Substitutions in a minibinder against an acylglycerol kinase family protein

An aspartate, one helical turn from an arginine, stands out among the many nonpolar residues of this site. The target is an acylglycerol kinase family protein from Jeotgalibaca porci, possibly just one domain of it, and the binder has 63 residues. All structures and outcomes here come from computation, not from experiment.

Target sequence: MLKCFVIINPSSGKIRYKEYLPELTNVLKQKFSEIELVYTEKKGDGIHYGLTTDADTVIVVGGDGTIREVVNGLMQQERVPKLGVIPAGTVNDLARALNIPLHPFKAIAVLKKDTVKYIDVG

Starting binder: SFPFADGDGLYLFEISEEVQRIIDRLRRIRERVRGRDPELAARIQRVIDLLELIRDYARRGEQ

Predicted complex (target, then binder):
């Protein structure tokens, strides 16, 4: 049974998470048998959720600060769940550096692919 | 191209070498702008710090 944990900063970004959450959920239901959504309310919540999740994959919907918190929490676990990002902050410098699409619907479309492949830019 | 451009990029644990190359490039850019635009240099440093964290997480997944 594959579980996905979605951590959402509801205060982040220009496009409200509620506009794309149905599409995100639809894509994730095709990949996972269990999906749990949680929302950050205060600084440190990302760390708490990252530390305590038992999911196989963690998707962060938020900006650079939320992503930093979640990864800091994940680093405290022995497990290494897969990590996905939907950039939903104001700046999204991590997504820019990693060439992740900055539009949430496009980022969700990238997430829809279930094959991990690399193209070396050499 | 960067691995995330092919739709595989949301799972970061298998790409630590690519992340390191990006870190190295950003470090060079940071040094070029440090004296002229300290605010941009600080912003670049925050991205480097986050990328280093991502790289370390990816390395754990590669073990």
């Amino acid at each position: 049974m594959l579980k996905c944990f979605v951590i959402i900063n509801p205060s982040s970004g220009k496009i409200r998470y509620k506009e794309y959450l149905p599409e995100l959920t639809n894509v994730l239901k095709q990949k996972f048998s269990e999906i749990e959504l949680v929302y950050t309310e205060k600084k440190g919540d990302g760390i708490h959720y990252g530390l305590t999740t038992d999911a196989d994959t963690v998707i962060v919907v938020g900006g650079d600060g939320t992503i930093r918190e979640v990864v800091n929490g994940l680093m405290q676990q022995e497990r290494v769940p897969k990590l996905g990002v939907i950039p939903a902050g104001t700046v999204n410098d991590l997504a820019r550096a990693l060439n992740i699409p900055l539009h949430p619907f496009k980022a969700i479309a990238v997430l829809k692919k279930d094959t991990v492949k690399y193209i070396d830019v050499g | 191209s960067f691995p995330f451009a092919d739709g595989d990029g949301l799972y970061l644990f298998e790409i630590s070498e690519e992340v390191q190359r990006i870190i190295d490039r950003l470090r060079r850019i940071r040094e070029r702008v440090r004296g002229r635009d300290p605010e941009l240099a600080a912003r670049i440093q925050r991205v480097i710090d986050l990328l280093e964290l991502i790289r370390d997480y990816a390395r754990r997944g590669e073990q």

The aspartate is target D93, which faces the binder's second helix. Each step makes substitutions in the template, the best design so far, and is judged against it. Substituted residues always belong to the binder. Because they come in pairs, an outcome belongs to the pair.

Step 1. L10 grazes target L83, while Y57 lies against target V71, L74, M75 and V80 and hydrogen-bonds to the P81 backbone. What happens to binding in the L10->M, Y57->M variant? Prediction: It likely drops sharply. The binder moves, and M10 finds no lasting partner. M57 reaches target L83 but loses V71 and the hydrogen bond, suggesting that a flexible chain replaces tyrosine's ring and hydroxyl poorly.

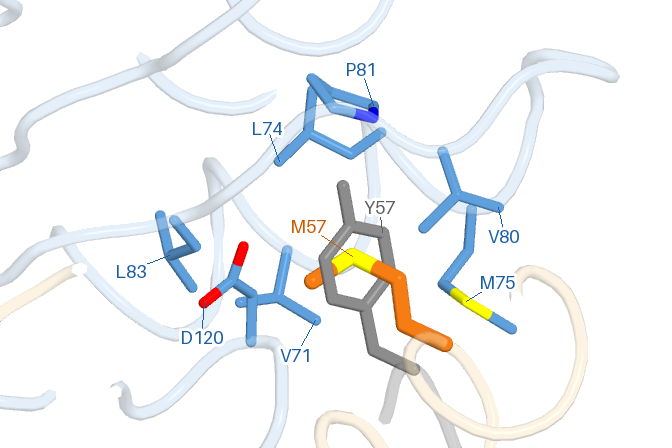
Y57->M near target V71, L74, M75 and P81, with the old side chain gray, the new one orange and target residues blue. Here and below, any dashes link polar atoms that lie close in one sampled model; the text follows the consensus of the predictions, so the two can differ.

Step 2. F2 rests on target L98 and N99, and D8 brushes target T115. Could F2->S with D8->Y weaken the interaction? Prediction: Unlikely; it should stay similar. Neither new residue holds a contact in the altered pose, so these loop positions seem to contribute little.

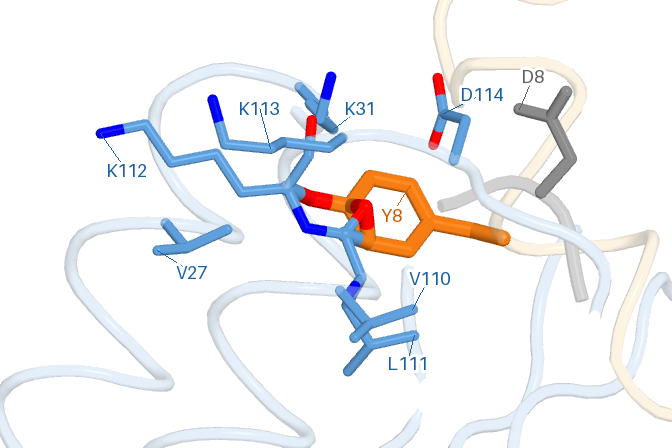
D8->Y near target V110 to D114, with the old binder laid onto the new pose.

Step 3. V47 touches target D93, and L50 sits against target D64, R68 and L94. Statement: V47->Q with L50->E would impair recognition of the target. True? Prediction: True, recognition would be impaired. Q47 still meets D93 and E50 still meets L94, but E50 brings a negative charge close to D64. Repulsion and the loss of leucine's nonpolar surface are plausible causes.

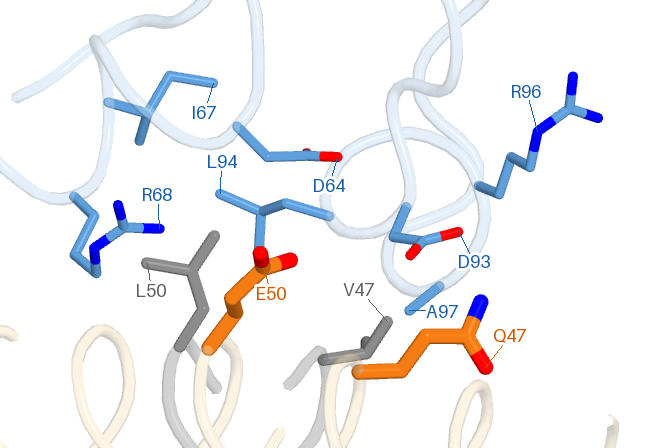
L50->E and V47->Q near target D64, R68, D93 and L94.

Step 4. D8 skims target T115, while R43 forms a salt bridge with target D93 and lies near the like-charged R96. What happens to binding with D8->G and R43->K? Prediction: It likely stays put. G8 has no stable contact, and K43 touches D93 without the bridge, which therefore looks dispensable in this template.

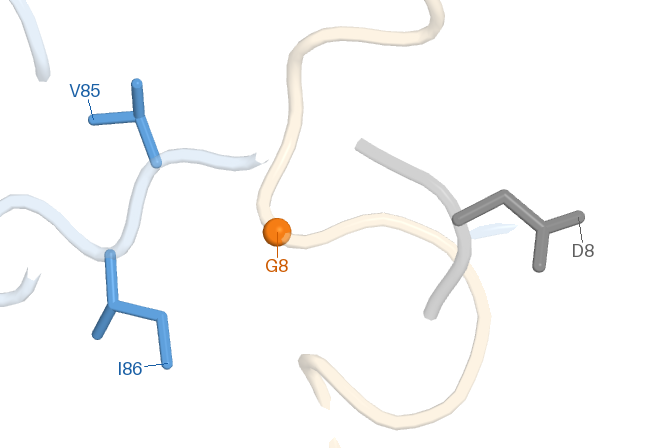
D8->G near target V85 and I86, with the old binder laid onto the new pose.

Step 5. D6 only just reaches target K113, and F13, in the binder's strand, has no regular partner. Could D6->E with F13->V weaken the interaction? Prediction: Unlikely; it should be much the same. The pose changes, but neither new residue engages the target. Probably there is little to lose at either position in this template.

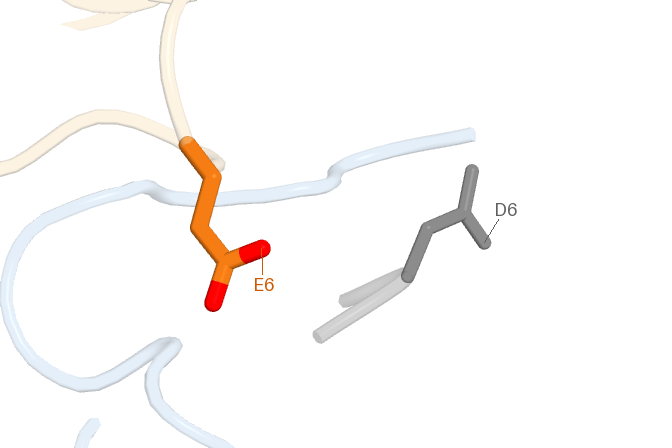
D6->E, with the old binder laid onto the new pose and no target residue close enough to draw.

Step 6. I15 makes no lasting contact, and R43 pairs with target D93. Statement: I15->V with R43->M would impair recognition. True? Prediction: Not true; recognition should hold steady. V15 remains unengaged, and M43 meets target T90. As the binder shifts, Y11 gains a backbone hydrogen bond with target V85, while L50 and L51 leave target L94. The gains and losses may cancel.

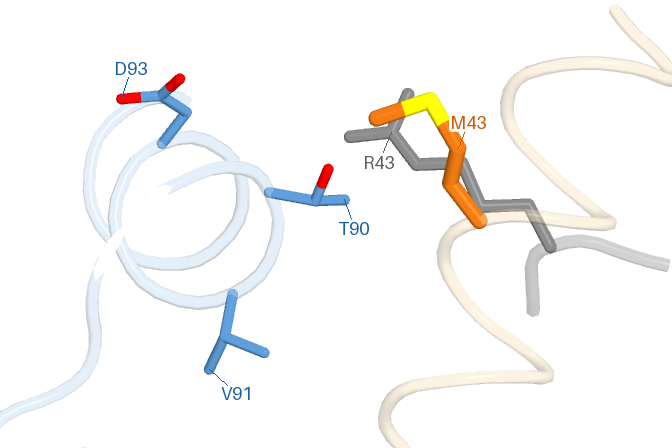
R43->M near target T90, V91 and D93.

Step 7. R46 brushes target R68, and I54 nestles against target V71 and L94. What happens to binding with R46->M and I54->W? Prediction: It likely falls steeply. M46 makes a backbone hydrogen bond to R68, and W54 reaches target L83, V85, L94 and L98 but leaves V71. The wider contact does not explain the loss, though the bulky ring may force a poorer seating of the helix.

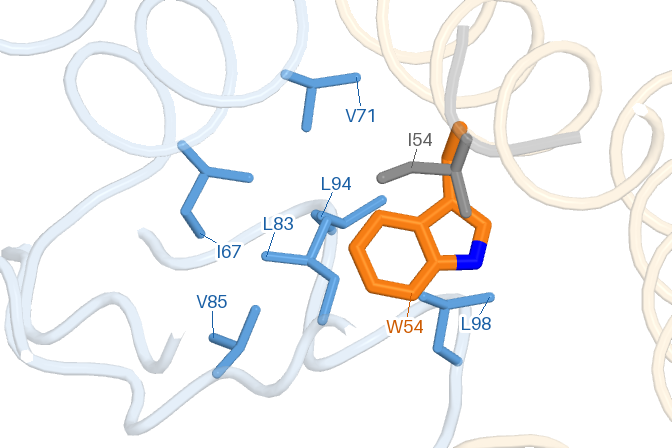
I54->W among target V71, L83, V85, L94 and L98.

Step 8. E14 has no settled partner, and V47 touches target D93. Could E14->M with V47->A weaken the interaction? Prediction: Unlikely; it should strengthen it. M14 grazes target K82, and A47 keeps D93. In the new pose, R46 forms a salt bridge with D93, L26 meets target A97, and Y11 pairs with the target V85 backbone, though L51 leaves target L98. The smaller alanine may let the helix settle closer. Both substitutions enter the template.

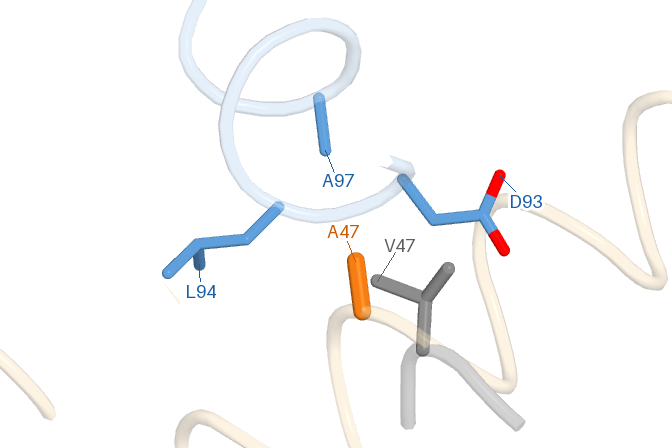
V47->A near target D93, L94 and A97.

Step 9. L12 lightly touches target L83 and G84, and A58 has no regular contact. Statement: L12->M with A58->V would impair recognition. True? Prediction: Not true; recognition would improve. M12 now lies firmly against L83 and G84, while V58 stays unengaged. The binder shifts, and L10 gains target I59, G84 and V85. Unbranched methionine may fit more snugly along the target's strand, although V58 could act indirectly. Both substitutions are carried forward.

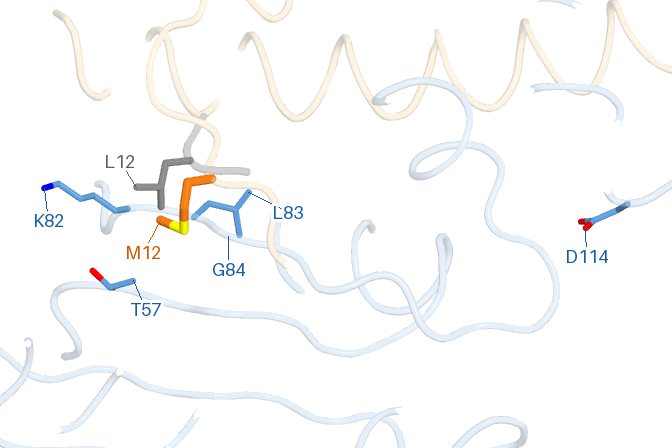
L12->M near target K82, L83 and G84.

Step 10. S1 holds no contact, while F13 now shares a backbone hydrogen bond with target L83 and covers L83, V85 and L98. What happens to binding with S1->I and F13->I? Prediction: It likely goes down. I1 stays free, and I13 keeps the backbone bond but loses the side-chain packing. The ring seems to matter once it lies on this nonpolar patch, which it did not in step 5.

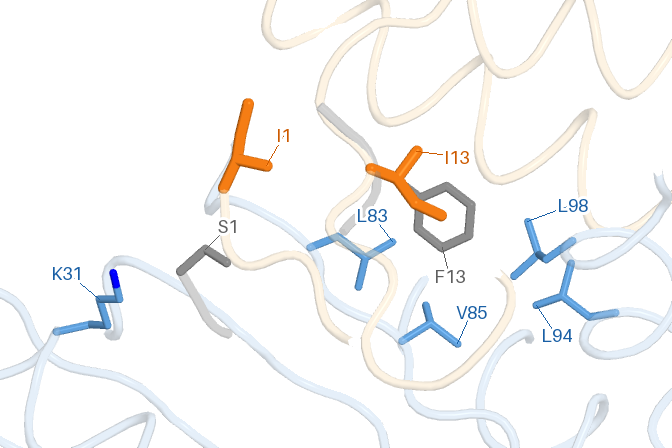
F13->I and S1->I, with target K31, L83, V85 and L98 drawn.

Step 11. A47 touches target D93, and L50 fits among target D64, I67, R68 and L94. Could A47->M with L50->D weaken the interaction? Prediction: Yes, it likely weakens it greatly. M47 keeps D93, and D50 forms a salt bridge with R68 but loses I67. The binder moves, breaking Y11's backbone bond to target V85. As in step 3, a larger residue at 47 accompanies an acid at 50, so crowding, lost nonpolar packing or both may be responsible.

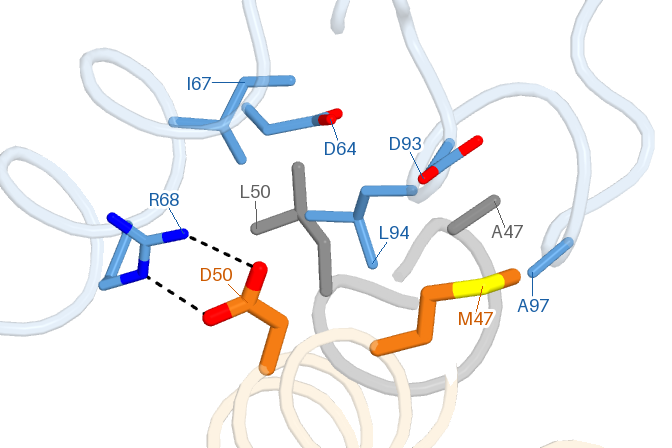
L50->D and A47->M near target I67, R68, D93 and L94.

Step 12. R43 now bridges to target D93 and D114 and hydrogen-bonds to the L111 backbone. Y57 fills the patch around target V71, L74, M75 and L83 and bonds to the P81 backbone. Statement: R43->E with Y57->R would impair recognition. True? Prediction: True, recognition would suffer severely. No reliable placement of the binder emerges, so the new contacts are unknown. E43 could face repulsion from the aspartates, and R57 could bring charge into a nonpolar patch.

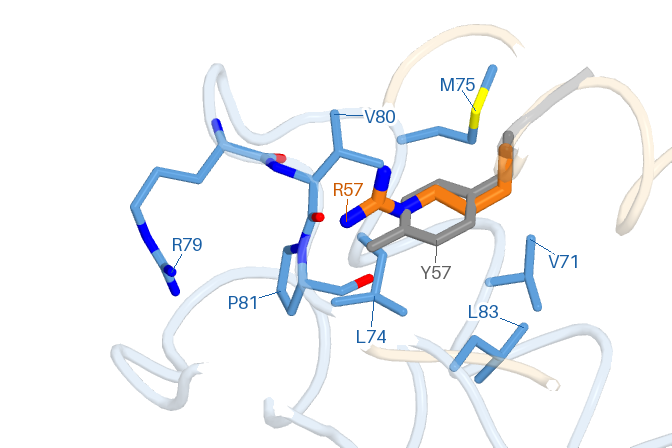
Y57->R near target V71, L74, M75 and P81, with the variant laid onto the earlier design's pose.

Step 13. G9 skims target V85, I86 and P87, and R32 leans on target P104. What happens to binding with G9->R and R32->K? Prediction: It likely stays put. R9 reaches target Y118, while K32 loosens its hold on P104. Both contacts may be too peripheral to count for much.

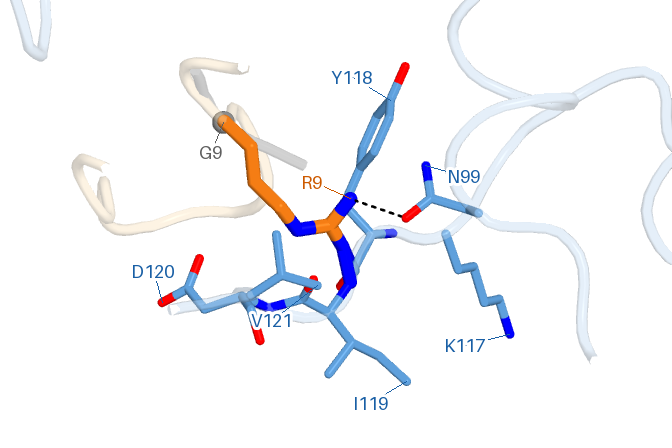
G9->R near target N99, K117 and Y118.

Step 14. L10 lies against target I59, G84, V85 and I86, and L53 touches target V71. Could L10->K with L53->V weaken the interaction? Prediction: Yes, it likely weakens it considerably. V53 keeps V71, but K10 has no lasting contact. The binder shifts, Y11 loses its backbone bond to V85, and Y11 and F13 leave target L98. A charged lysine probably cannot occupy leucine's nonpolar seat, which may loosen the adjoining strand.

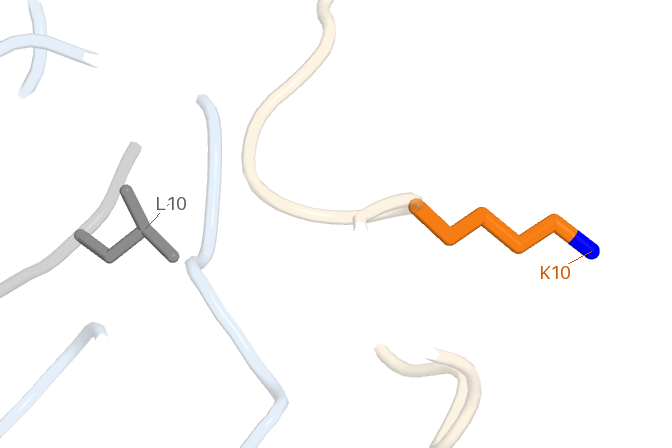
L10->K, with the old binder laid onto the new pose and no target residue near enough to show.

Step 15. G9 brushes target V85, I86 and P87, and G61 grazes target V80. Statement: G9->Y with G61->A would impair recognition. True? Prediction: Not true; recognition should stay steady. Y9 meets target Y118, and A61 rests on V80. As with arginine, position 9 seems to have room for a large side chain without profiting from it.

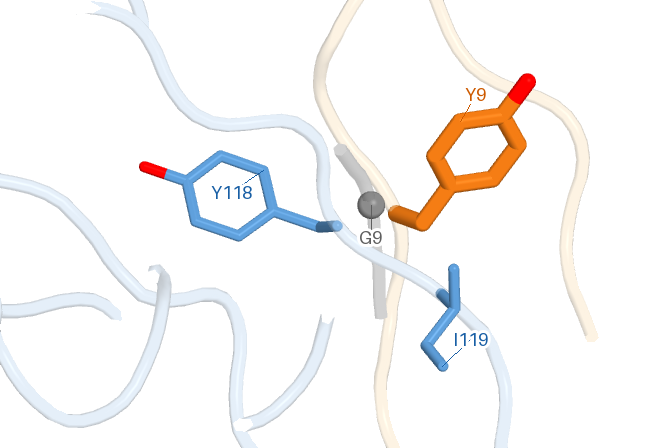
G9->Y beside target Y118 and I119.

Step 16. F4 touches target Y20. Y11 pairs with the target V85 backbone, covers V85, P87 and L98, and hydrogen-bonds to N99. What happens to binding with F4->L and Y11->I? Prediction: It likely changes little. L4 keeps Y20 and adds target L24 and I86. I11 loses the N99 bond but retains the backbone pairing, P87 and L98, and adds target Y118. Isoleucine suits strands, and the pairing may matter more than the hydroxyl.

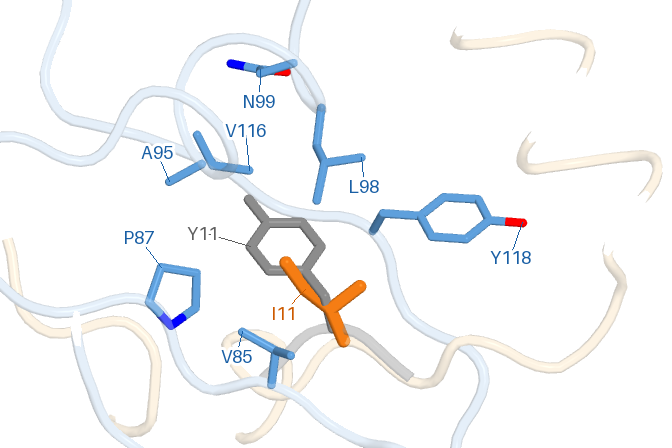
Y11->I near target V85, P87, L98, N99 and Y118.

Step 17. L26 rests against target A97 and I100, and D37 forms a salt bridge with target K112. Could L26->I with D37->A weaken the interaction? Prediction: Unlikely; it should stay similar. I26 only grazes A97, and A37 loses the bridge. In the shifted pose, V33 and L40 also lose their contacts, while I22 gains target L98. This flank appears able to rearrange at little cost.

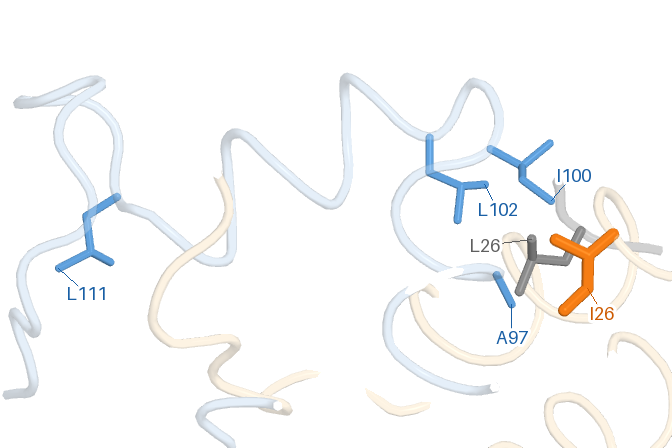
L26->I near target A97, I100 and L102.

Step 18. L10 sits on target I59, G84, V85 and I86, and R25 lies along target L102. Statement: L10->N with R25->K would impair recognition. True? Prediction: True, recognition would be greatly impaired. The binder moves, N10 ends up by target V110, and K25 has no stable partner. Y11 loses its backbone bond to V85, and M12 leaves target L83. The resemblance to step 14 points to a polar residue at 10, though K25 may contribute.

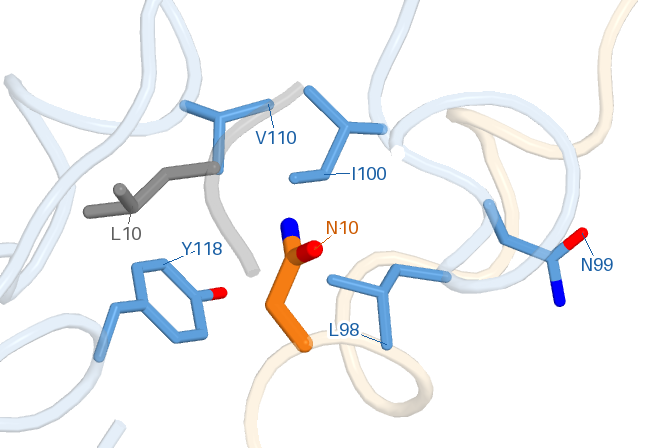
L10->N near target L98, N99 and V110, with the old binder laid onto the new pose.

Step 19. R25 touches target L102, and L51 touches target L94. What happens to binding with R25->E and L51->I? Prediction: It likely declines sharply. E25 holds no contact, while I51 keeps L94 and adds target L98. The pose shifts, L10 leaves target G84 and V85, and Y11's backbone bond breaks. Losing arginine's long reach or adding a branch near the helix backbone could each unseat the binder.

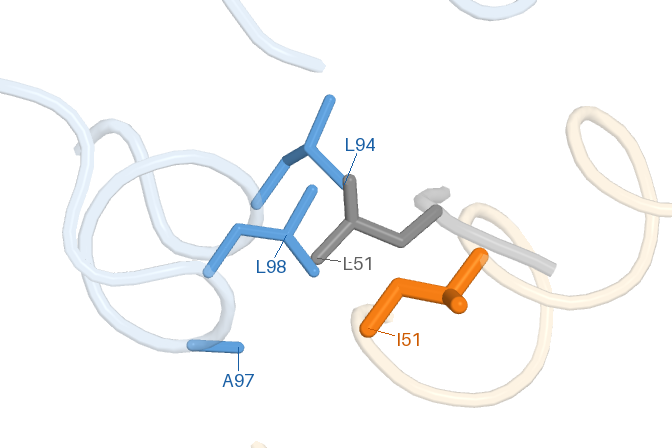
L51->I near target L94, A97 and L98.

The best design overall is the template from step 9, carrying L12->M, E14->M, V47->A and A58->V. It is predicted to bind far better than the start, and its interface is modelled with confidence.

Final binder: SFPFADGDGLYMFMISEEVQRIIDRLRRIRERVRGRDPELAARIQRAIDLLELIRDYVRRGEQ

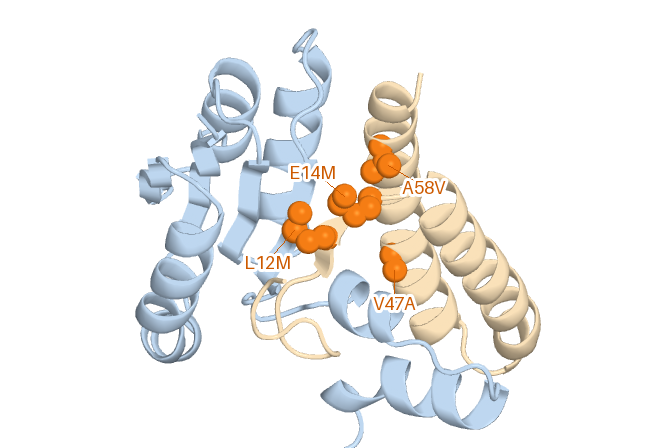
The whole final complex, with the target pale blue, the binder pale orange and the side chains that differ from the start as orange spheres.

The predictions favor a binder that pairs a strand with target L83 to V85 and lays a helix across the neighboring nonpolar surface. Along that strand, they favor leucine at binder position 10, methionine at 12, and phenylalanine at 13 over target L83, V85 and L98. Position 11 accepts tyrosine or isoleucine, both of which keep the backbone pairing.

On the binder's second helix, they favor a small residue at 47 beside target D93, leucine at 50 and 51 against target L94, and a mid-sized nonpolar residue at 54. Tyrosine suits 57, where it both covers nonpolar residues and bonds to the target P81 backbone. Arginine at 25, on the first helix, also looks worth keeping. Positions 2, 4, 6, 8, 9 and 37 appear tolerant.

The predictions argue against polar residues at 10, acids at 50, long side chains at 47, tryptophan at 54 and replacing Y57. Reversing the charge at 43 is suspect, although the starting design tolerates lysine or methionine there. Each preference is inferred from paired substitutions, but together they favor nonpolar fit and strand pairing over any single salt bridge.